# Editing an antibody against a DUF1844 domain-containing protein

The target was a DUF1844 domain-containing protein: MSDDFLGDELDGSGHADGDSTALSEAQAALDDARRRIAEAPAQVVVVNHVMGLYELAAIHLSSTPPKLTEASLAIDAMAAIVERLGERLGEHTETMRDALGNIQMVFVALQSKQG

The starting antibody Fv, numbered sequentially along each chain, was: VH: EVQLVESGGGLVQPGGSLRLSCAASGFLFQLYKMNWVRQAPGKGLEWVGEIKYKRNSLTTHYAESVKGRFTISRDDSKNSLYLQMNSLKTEDTAVYYCARTGLLFKGGYSWALTIDPWGQGTTVTVSS VL: DIVMTQTPLSLSVTPGQPASISCKSSQSLYDSLFGTLLNWVLQKPGQSPQRLIYEASNRASGVPDRFSGSGSGTDFTLKISRVEAEDVGVYYCMQNLSLLTFGQGTKLEIK

Predicted complex (target, then binder):
Amino acid sequence: MSDDFLGDELDGSGHADGDSTALSEAQAALDDARRRIAEAPAQVVVVNHVMGLYELAAIHLSSTPPKLTEASLAIDAMAAIVERLGERLGEHTETMRDALGNIQMVFVALQSKQG
Amino acid sequence: EVQLVESGGGLVQPGGSLRLSCAASGFLFQLYKMNWVRQAPGKGLEWVGEIKYKRNSLTTHYAESVKGRFTISRDDSKNSLYLQMNSLKTEDTAVYYCARTGLLFKGGYSWALTIDPWGQGTTVTVSS
Amino acid sequence: DIVMTQTPLSLSVTPGQPASISCKSSQSLYDSLFGTLLNWVLQKPGQSPQRLIYEASNRASGVPDRFSGSGSGTDFTLKISRVEAEDVGVYYCMQNLSLLTFGQGTKLEIK
């Protein structure tokens, strides 16, 4: 997110000038989001939320100076989900464990530089 | 501003050695897997190898054409990626690029894995 | 070891006309988390590669809407609806499901 997010790249977003057109496009975007969630296995949807927590942590760790308190909340939330669910994350289990371990290691390294 | 800048290219004789560097800025370098890609004169892009982040014990993978001769390393404290090239052959003559494996938010609770950015490249010439 | 095969290897196109490039992979590029890990990269003359399309069909930021990607499984297509002079360069398909491998490239020239 922090390095590749360019605003207008978001899938499903639209802009319209008229009131009725804007409402129609907003409703279509909501319907698209619901369809994506309904068609995806819950495991995949959960993993995507865990990746959102990872990115939140990465954003705060990338601040100048790093926002360690904010990052730690995101990391702890990620850890809670990954550790509690374990193998219920299916084929993505090791990827999520690796991501968690990596962000935790970066946090400790940045914390050590402050102390 | 996310940037990658390669350096260290030059002229070297067959059998020689050269070390390339890639300086990263504008992102938290230690979170990302990094790649080396090369392009011989008049030829297409060829992947050289990758290095993962420290949590994966800095695991590396190499194209068969360079295995045993090239070593990828990184120094996270310097935001730097390296390519040590030994036993160079004329076939190793190329422009060498570094590239980041990145994560892109797509909206709708989904993410894409992409290769971005690419560096400007540094030229290695292996000739007598 | 995923082999990427690109056709044609060269295109010569009159400005304003469409262009189409095909890419075939030796195995499916679908990932249940990240979708179809097929990318298109453009290298303009004298420049480094730059991202054009990701996940088979999504345009990178700043890429004009005359570019479109499509395909799934093992068969992919890049289309340019109306070629412009600035589109000259070499187009590569690339997979990032397992390591990185590239197609041979398609050189686009203006007639």

Every structure and effect here came from comparing computed predictions, not from measurement.

## Heavy-chain Y53G with light-chain S32T, A60V and S61N

Together, these four edits were predicted to weaken binding. Originally, heavy-chain Y53 lay against target N102 and light-chain S32 hydrogen-bonded to target E91, while light-chain A60 and S61 had no stable contact. The variant could not be placed reliably, so the cause stayed open, and the starting design remained the current lead.

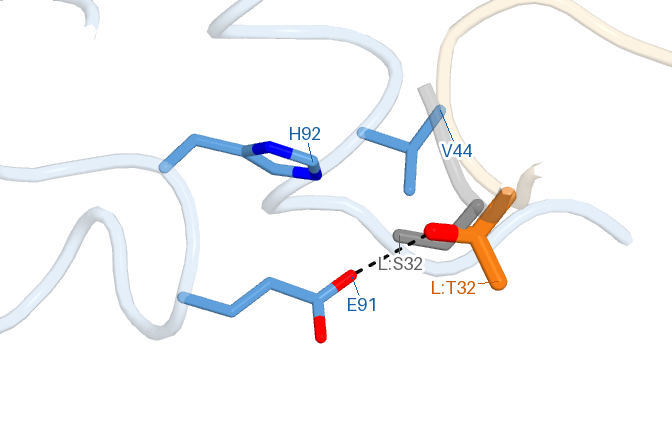
Light-chain S32T near target V44, E91 and H92, with the old side chain gray, the new one orange and target residues blue. In every panel, a dashed line is a polar contact in that particular model; a bond that most other predictions lack is treated as absent in the text.

## Heavy-chain K54Q and R55H

With K54Q and R55H, the antibody was expected to bind better. Heavy-chain Q54 still met target M105, while heavy-chain H55 kept target D98, G101 and N102 but let go of M105. The pose moved, and light-chain L33 lost target M51 and H92. Shorter, less charged side chains may have suited this helical surface, though neither edit was tested alone. Both were carried forward.

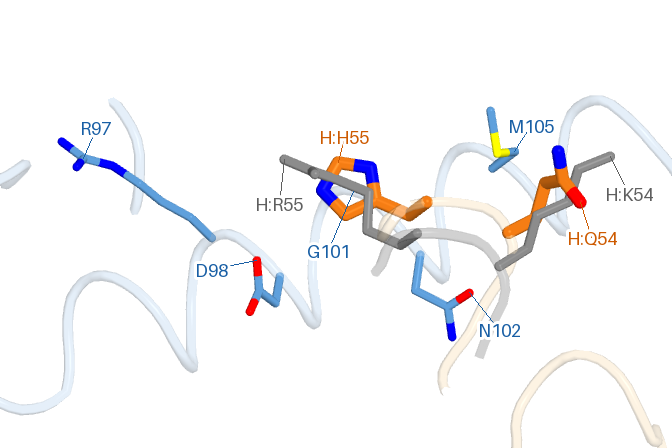
Heavy-chain K54Q and R55H beside target R97, D98, G101, N102 and M105.

## Heavy-chain Y53L

Y53L strengthened predicted binding to the target. Both side chains rested against target N102, so the partner did not change. Perhaps leucine offered enough bulk while fitting more easily than a rigid aromatic ring. This variant became the current lead.

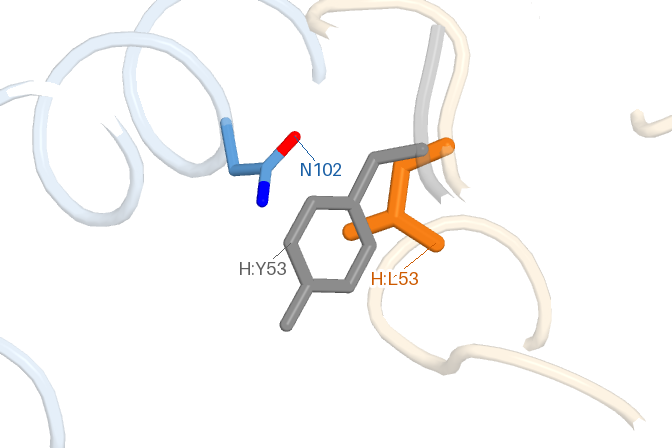
Heavy-chain Y53L beside target N102.

## Heavy-chain Y109G and S110G

Y109G with S110G had essentially no effect on predicted binding. Heavy-chain Y109 had touched target N48 and H49 and hydrogen-bonded to N48 through its backbone. Glycine gave that up, while heavy-chain position 110 began to graze N48. The tyrosine's contacts seemed dispensable, but neither edit was kept.

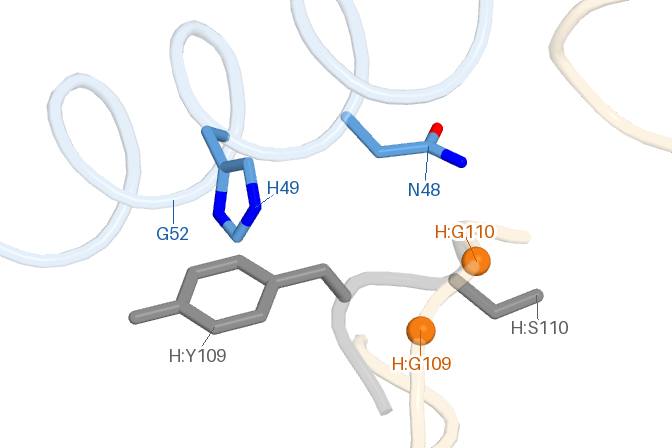
Heavy-chain Y109G and S110G near target N48, H49 and G52.

## Heavy-chain L103I

With L103I, the antibody was predicted to bind about equally well. Leucine had nestled against target M51 and Y54, which isoleucine only brushed. Heavy-chain W111 lost its hydrogen bond to the target N48 backbone, while heavy-chain F105 reached target E55, possibly in compensation. The current lead stood.

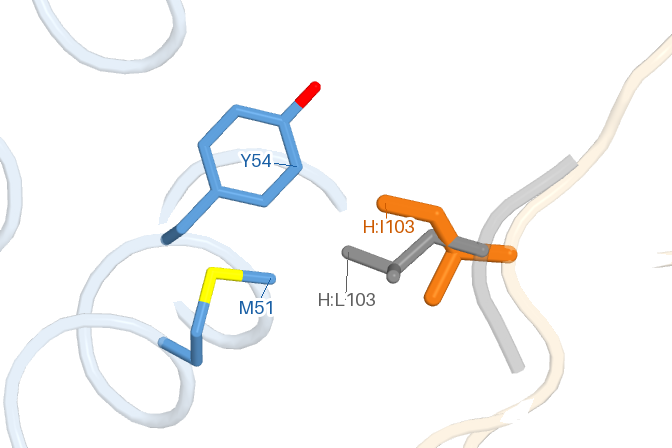
Heavy-chain L103I beside target M51 and Y54.

## Heavy-chain L58F, L103I and S110G with light-chain F34W

This combination strengthened modelled binding to the target. In the heavy chain, F58 had no stable contact, I103 kept target M51 but lost Y54, and G110 grazed target N48. Light-chain W34 brushed target M51 and T95, where phenylalanine had no longer held a contact. Heavy-chain Y109 traded its backbone hydrogen bond to target N48 for a bond to the target V45 backbone.

No single edit could claim the gain, and L103I alone had been neutral. All four entered the current lead.

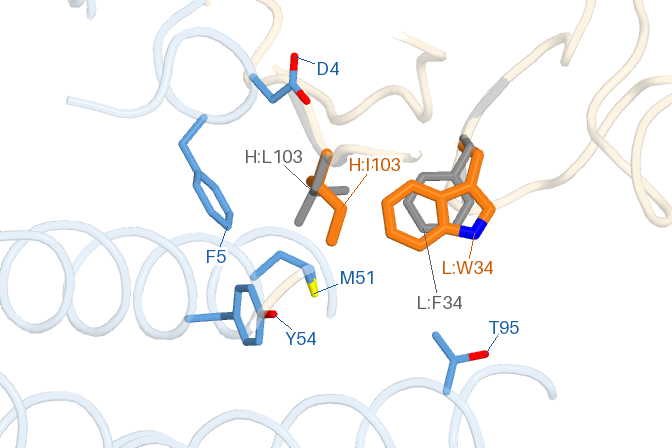
Heavy-chain L103I and light-chain F34W with target D4, F5, M51, Y54 and T95.

## Heavy-chain N56Y, Y109R and D116A with light-chain S32F

These edits greatly weakened predicted binding. Heavy-chain N56 had hydrogen-bonded to target D98, heavy-chain Y109 to target V45 and N48, and light-chain S32 to target E91 and H92. Heavy-chain D116 had no regular partner on the target. Aromatic rings may have crowded sites suited to small polar residues, but no dependable pose emerged to show it. The variant was dropped.

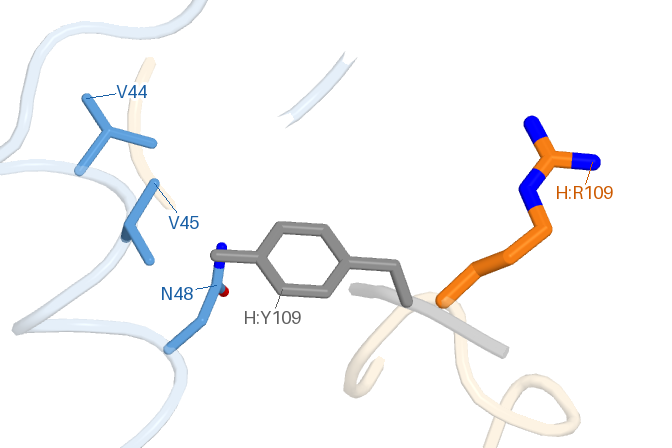
Heavy-chain Y109R, laid onto the earlier design's pose, with target V44, V45 and N48.

## Heavy-chain G102R

With G102R, the antibody was expected to bind about as well as before. Neither residue engaged the target consistently, so the added positive charge apparently found no partner. Glycine stayed.

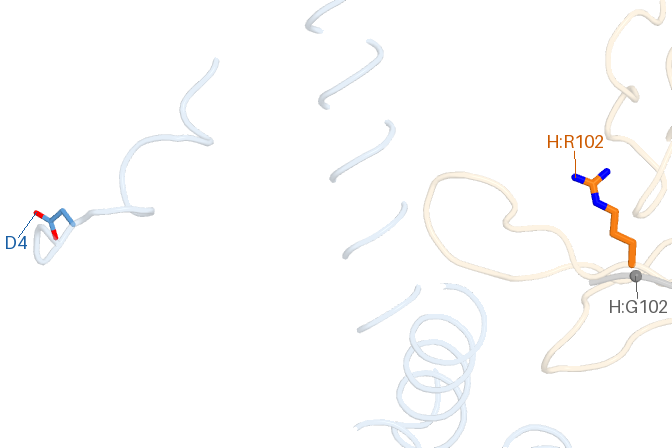
Heavy-chain G102R near target D4.

## Heavy-chain Y109G

Y109G alone left predicted binding essentially unchanged. It removed the tyrosine's packing and hydrogen bonds at target V45 and N48, so the contacts did not explain the outcome. A residue could look well connected and still contribute little overall. The current lead kept its tyrosine.

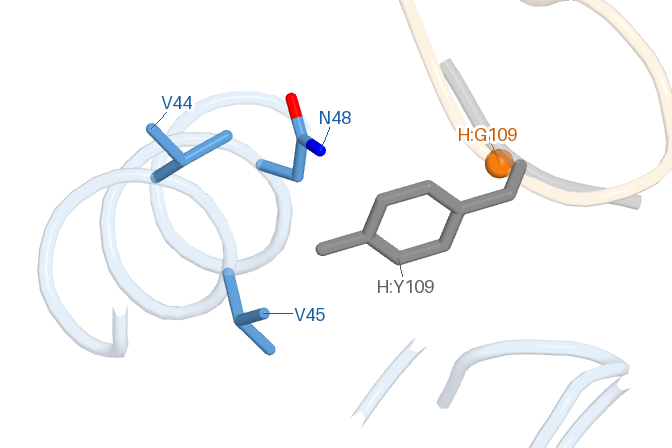
Heavy-chain Y109G beside target V44, V45 and N48.

## Heavy-chain I103F and K106Y

I103F with K106Y weakened computed binding. Heavy-chain position 103 switched from target M51 to Y54, while position 106 remained unengaged. The antibody shifted: heavy-chain F105 gained target G52 and E55, but heavy-chain Y109 lost target V45, and heavy-chain W111 lost its bond to the target N48 backbone. A ring may have been too large where leucine and isoleucine fitted, although K106Y could have contributed. Neither was kept.

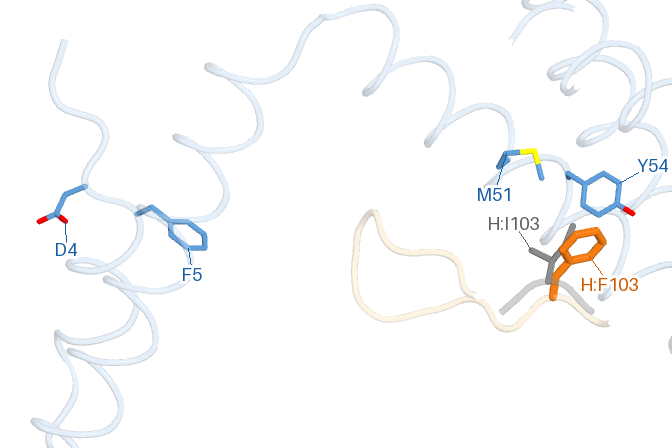
Heavy-chain I103F with target D4, F5, M51 and Y54.

## Heavy-chain L104V with light-chain L100I

With this pair, the antibody was modelled to bind about equally well. Both were conservative swaps at positions without lasting target contact. Elsewhere, heavy-chain F105 gained target E55, and heavy-chain Y109 lost its bond to target V45. The current lead was retained.

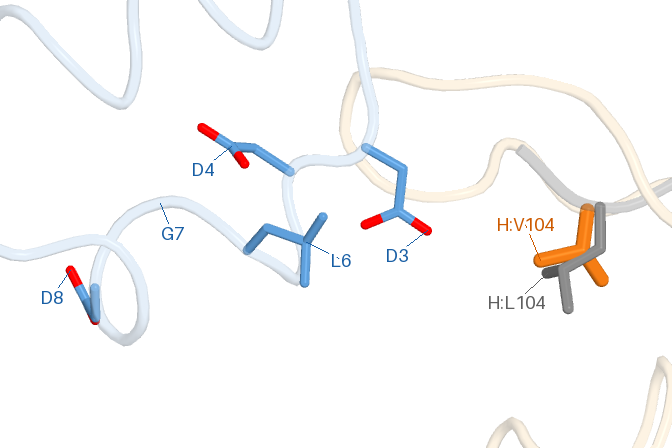
Heavy-chain L104V near target D3, D4, L6, G7 and D8.

## Heavy-chain L113Q

L113Q left predicted binding about where it was. Neither side chain had a stable target contact, which may be why a polar replacement was tolerated. Heavy-chain Y109 exchanged packing at target V45 and N48 for target R36 and lost its V45 bond. The edit was set aside.

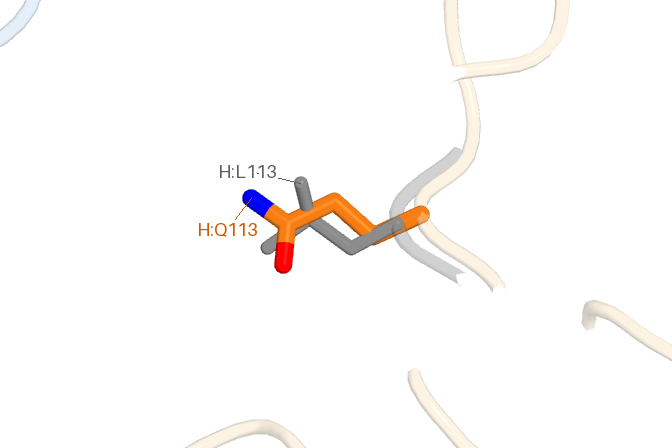
Heavy-chain L113Q, with no target residue close enough to draw.

## Heavy-chain L28Y, Y32Q and R100L with light-chain L33S

These edits sharply weakened predicted binding. Heavy-chain L28 had sat in a largely hydrophobic patch of target L61, S62, V106 and L110, and light-chain L33 had covered target V47. The variant found no reliable pose and was discarded. Losing those leucines was a plausible cause, though heavy-chain Y32 and R100, which lacked stable target contacts, might have supported the loops.

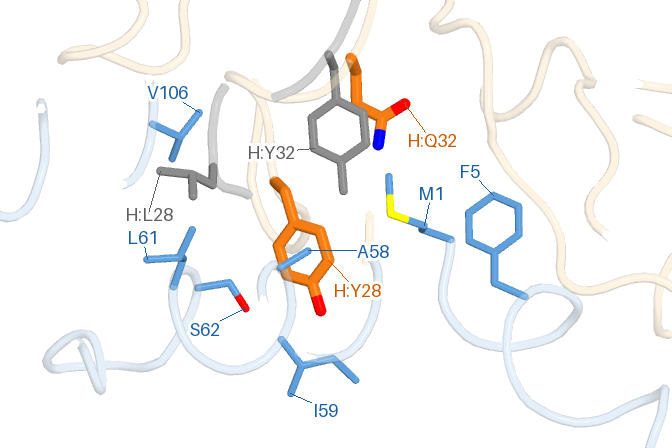
Heavy-chain L28Y and Y32Q with target residues including A58, L61, S62 and V106.

## Heavy-chain L53A

With L53A, the antibody was predicted to bind far worse. Alanine hardly reached target N102, where leucine had packed, and the pose changed. Heavy-chain L31 gained a backbone hydrogen bond to N102 but lost target A58, and heavy-chain Y109 left target V45.

Since leucine had also beaten tyrosine, the site seemed to favor intermediate bulk. The earlier glycine variant agreed, though it carried other edits. Leucine stayed.

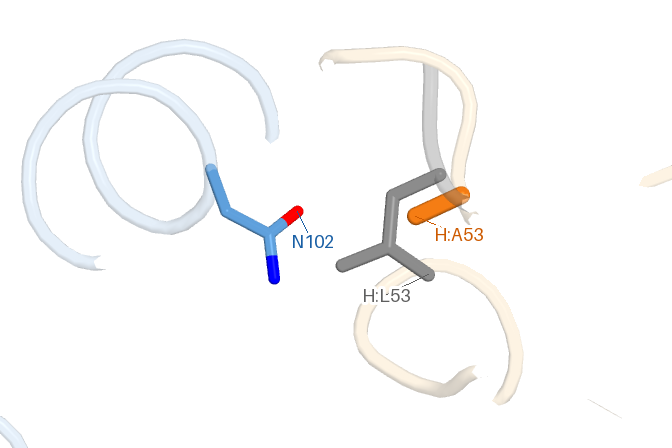
Heavy-chain L53A beside target N102.

## Heavy-chain F58Y

F58Y left modelled binding much the same. Neither ring held on to the target, so the added hydroxyl seemingly had little to offer. Heavy-chain Y109 again lost target V45, and the edit was not adopted.

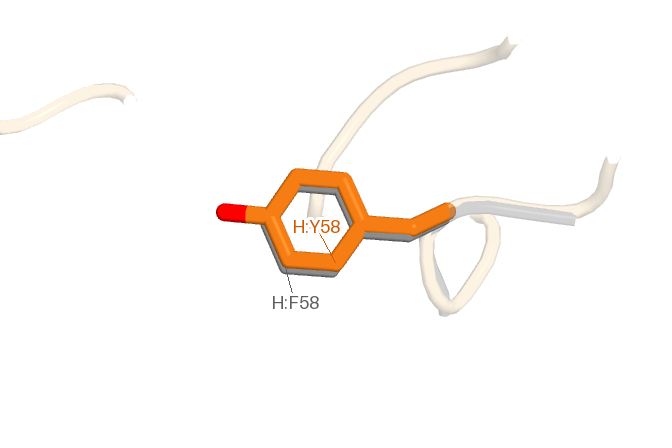
Heavy-chain F58Y, with no target residue near enough to show.

## Heavy-chain N56L

N56L weakened predicted binding. Asparagine had hydrogen-bonded to target D98, whereas leucine, similar in size but nonpolar, only skimmed it. As the pose moved, heavy-chain H55 gained a bond to the D98 backbone, and heavy-chain Y109 lost contacts at target V45 and N48. The acidic side chain probably favored a hydrogen-bond donor opposite it. Asparagine was retained.

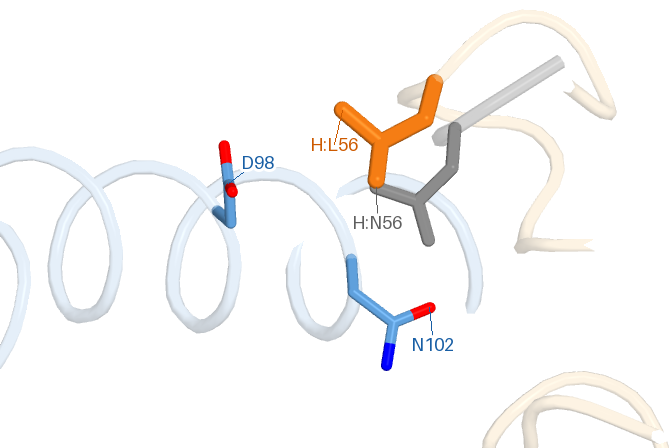
Heavy-chain N56L beside target D98 and N102.

## Heavy-chain Y32H, L104V and Y109G with light-chain W34F

With these edits, the antibody was expected to bind about equally well. Heavy-chain positions 32 and 104 stayed unengaged, heavy-chain G109 gave up target V45 and N48, and light-chain F34 lost the faint contact with target M51 and T95. The pose shifted, yet those contacts appeared expendable. The current lead stood.

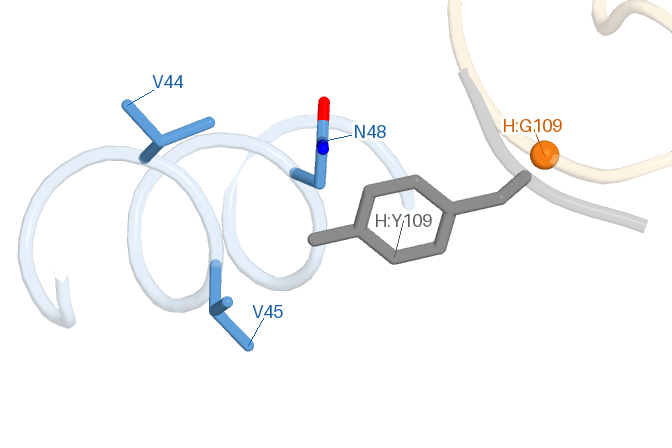
Heavy-chain Y109G near target V44, V45 and N48.

## The resulting design and what the target favored

The best design carried heavy-chain Y53L, K54Q, R55H, L58F, L103I and S110G with light-chain F34W. It was predicted to bind far better than the start, with moderate confidence in its interface.

Its sequence was: VH: EVQLVESGGGLVQPGGSLRLSCAASGFLFQLYKMNWVRQAPGKGLEWVGEIKLQHNSFTTHYAESVKGRFTISRDDSKNSLYLQMNSLKTEDTAVYYCARTGILFKGGYGWALTIDPWGQGTTVTVSS VL: DIVMTQTPLSLSVTPGQPASISCKSSQSLYDSLWGTLLNWVLQKPGQSPQRLIYEASNRASGVPDRFSGSGSGTDFTLKISRVEAEDVGVYYCMQNLSLLTFGQGTKLEIK

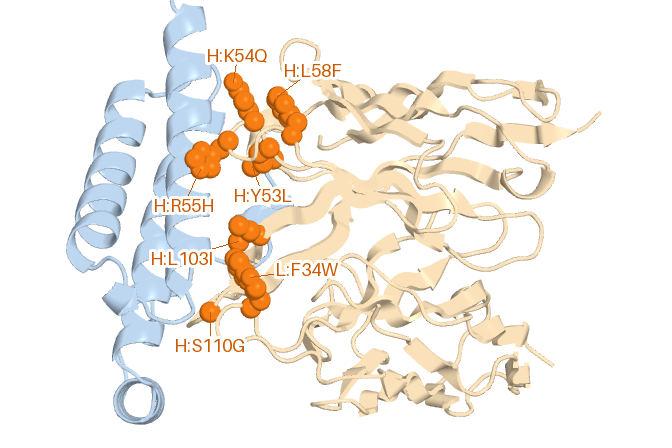
The whole final complex, with the target pale blue, the antibody pale orange and side chains that differ from the start as orange spheres.

The clearest preferences lay opposite the target helix carrying D98 through M105. There the predictions favored a medium-sized aliphatic residue at heavy-chain 53, a small hydrogen-bond donor at 56, and glutamine with histidine over lysine with arginine at 54 and 55.

Hydrophobic side chains carried much of the remaining modelled interface: heavy-chain L28 and L31 around target V106, leucine or isoleucine at heavy-chain 103 on target M51, heavy-chain W111 across target N48, M51, G52 and E55, and light-chain L33 on target V47. The small, polar light-chain S32 bonded to target E91 and H92. Of these, only position 103 was edited alone, so the other preferences were less certain. Heavy-chain Y109, for all its contacts, was replaceable by glycine.

The predictions argued against shrinking heavy-chain 53 to alanine or making 56 nonpolar. More tentatively, they disfavored aromatic rings at heavy-chain 103 or light-chain 32, and polar replacements for the leucines covering the target's hydrophobic patches.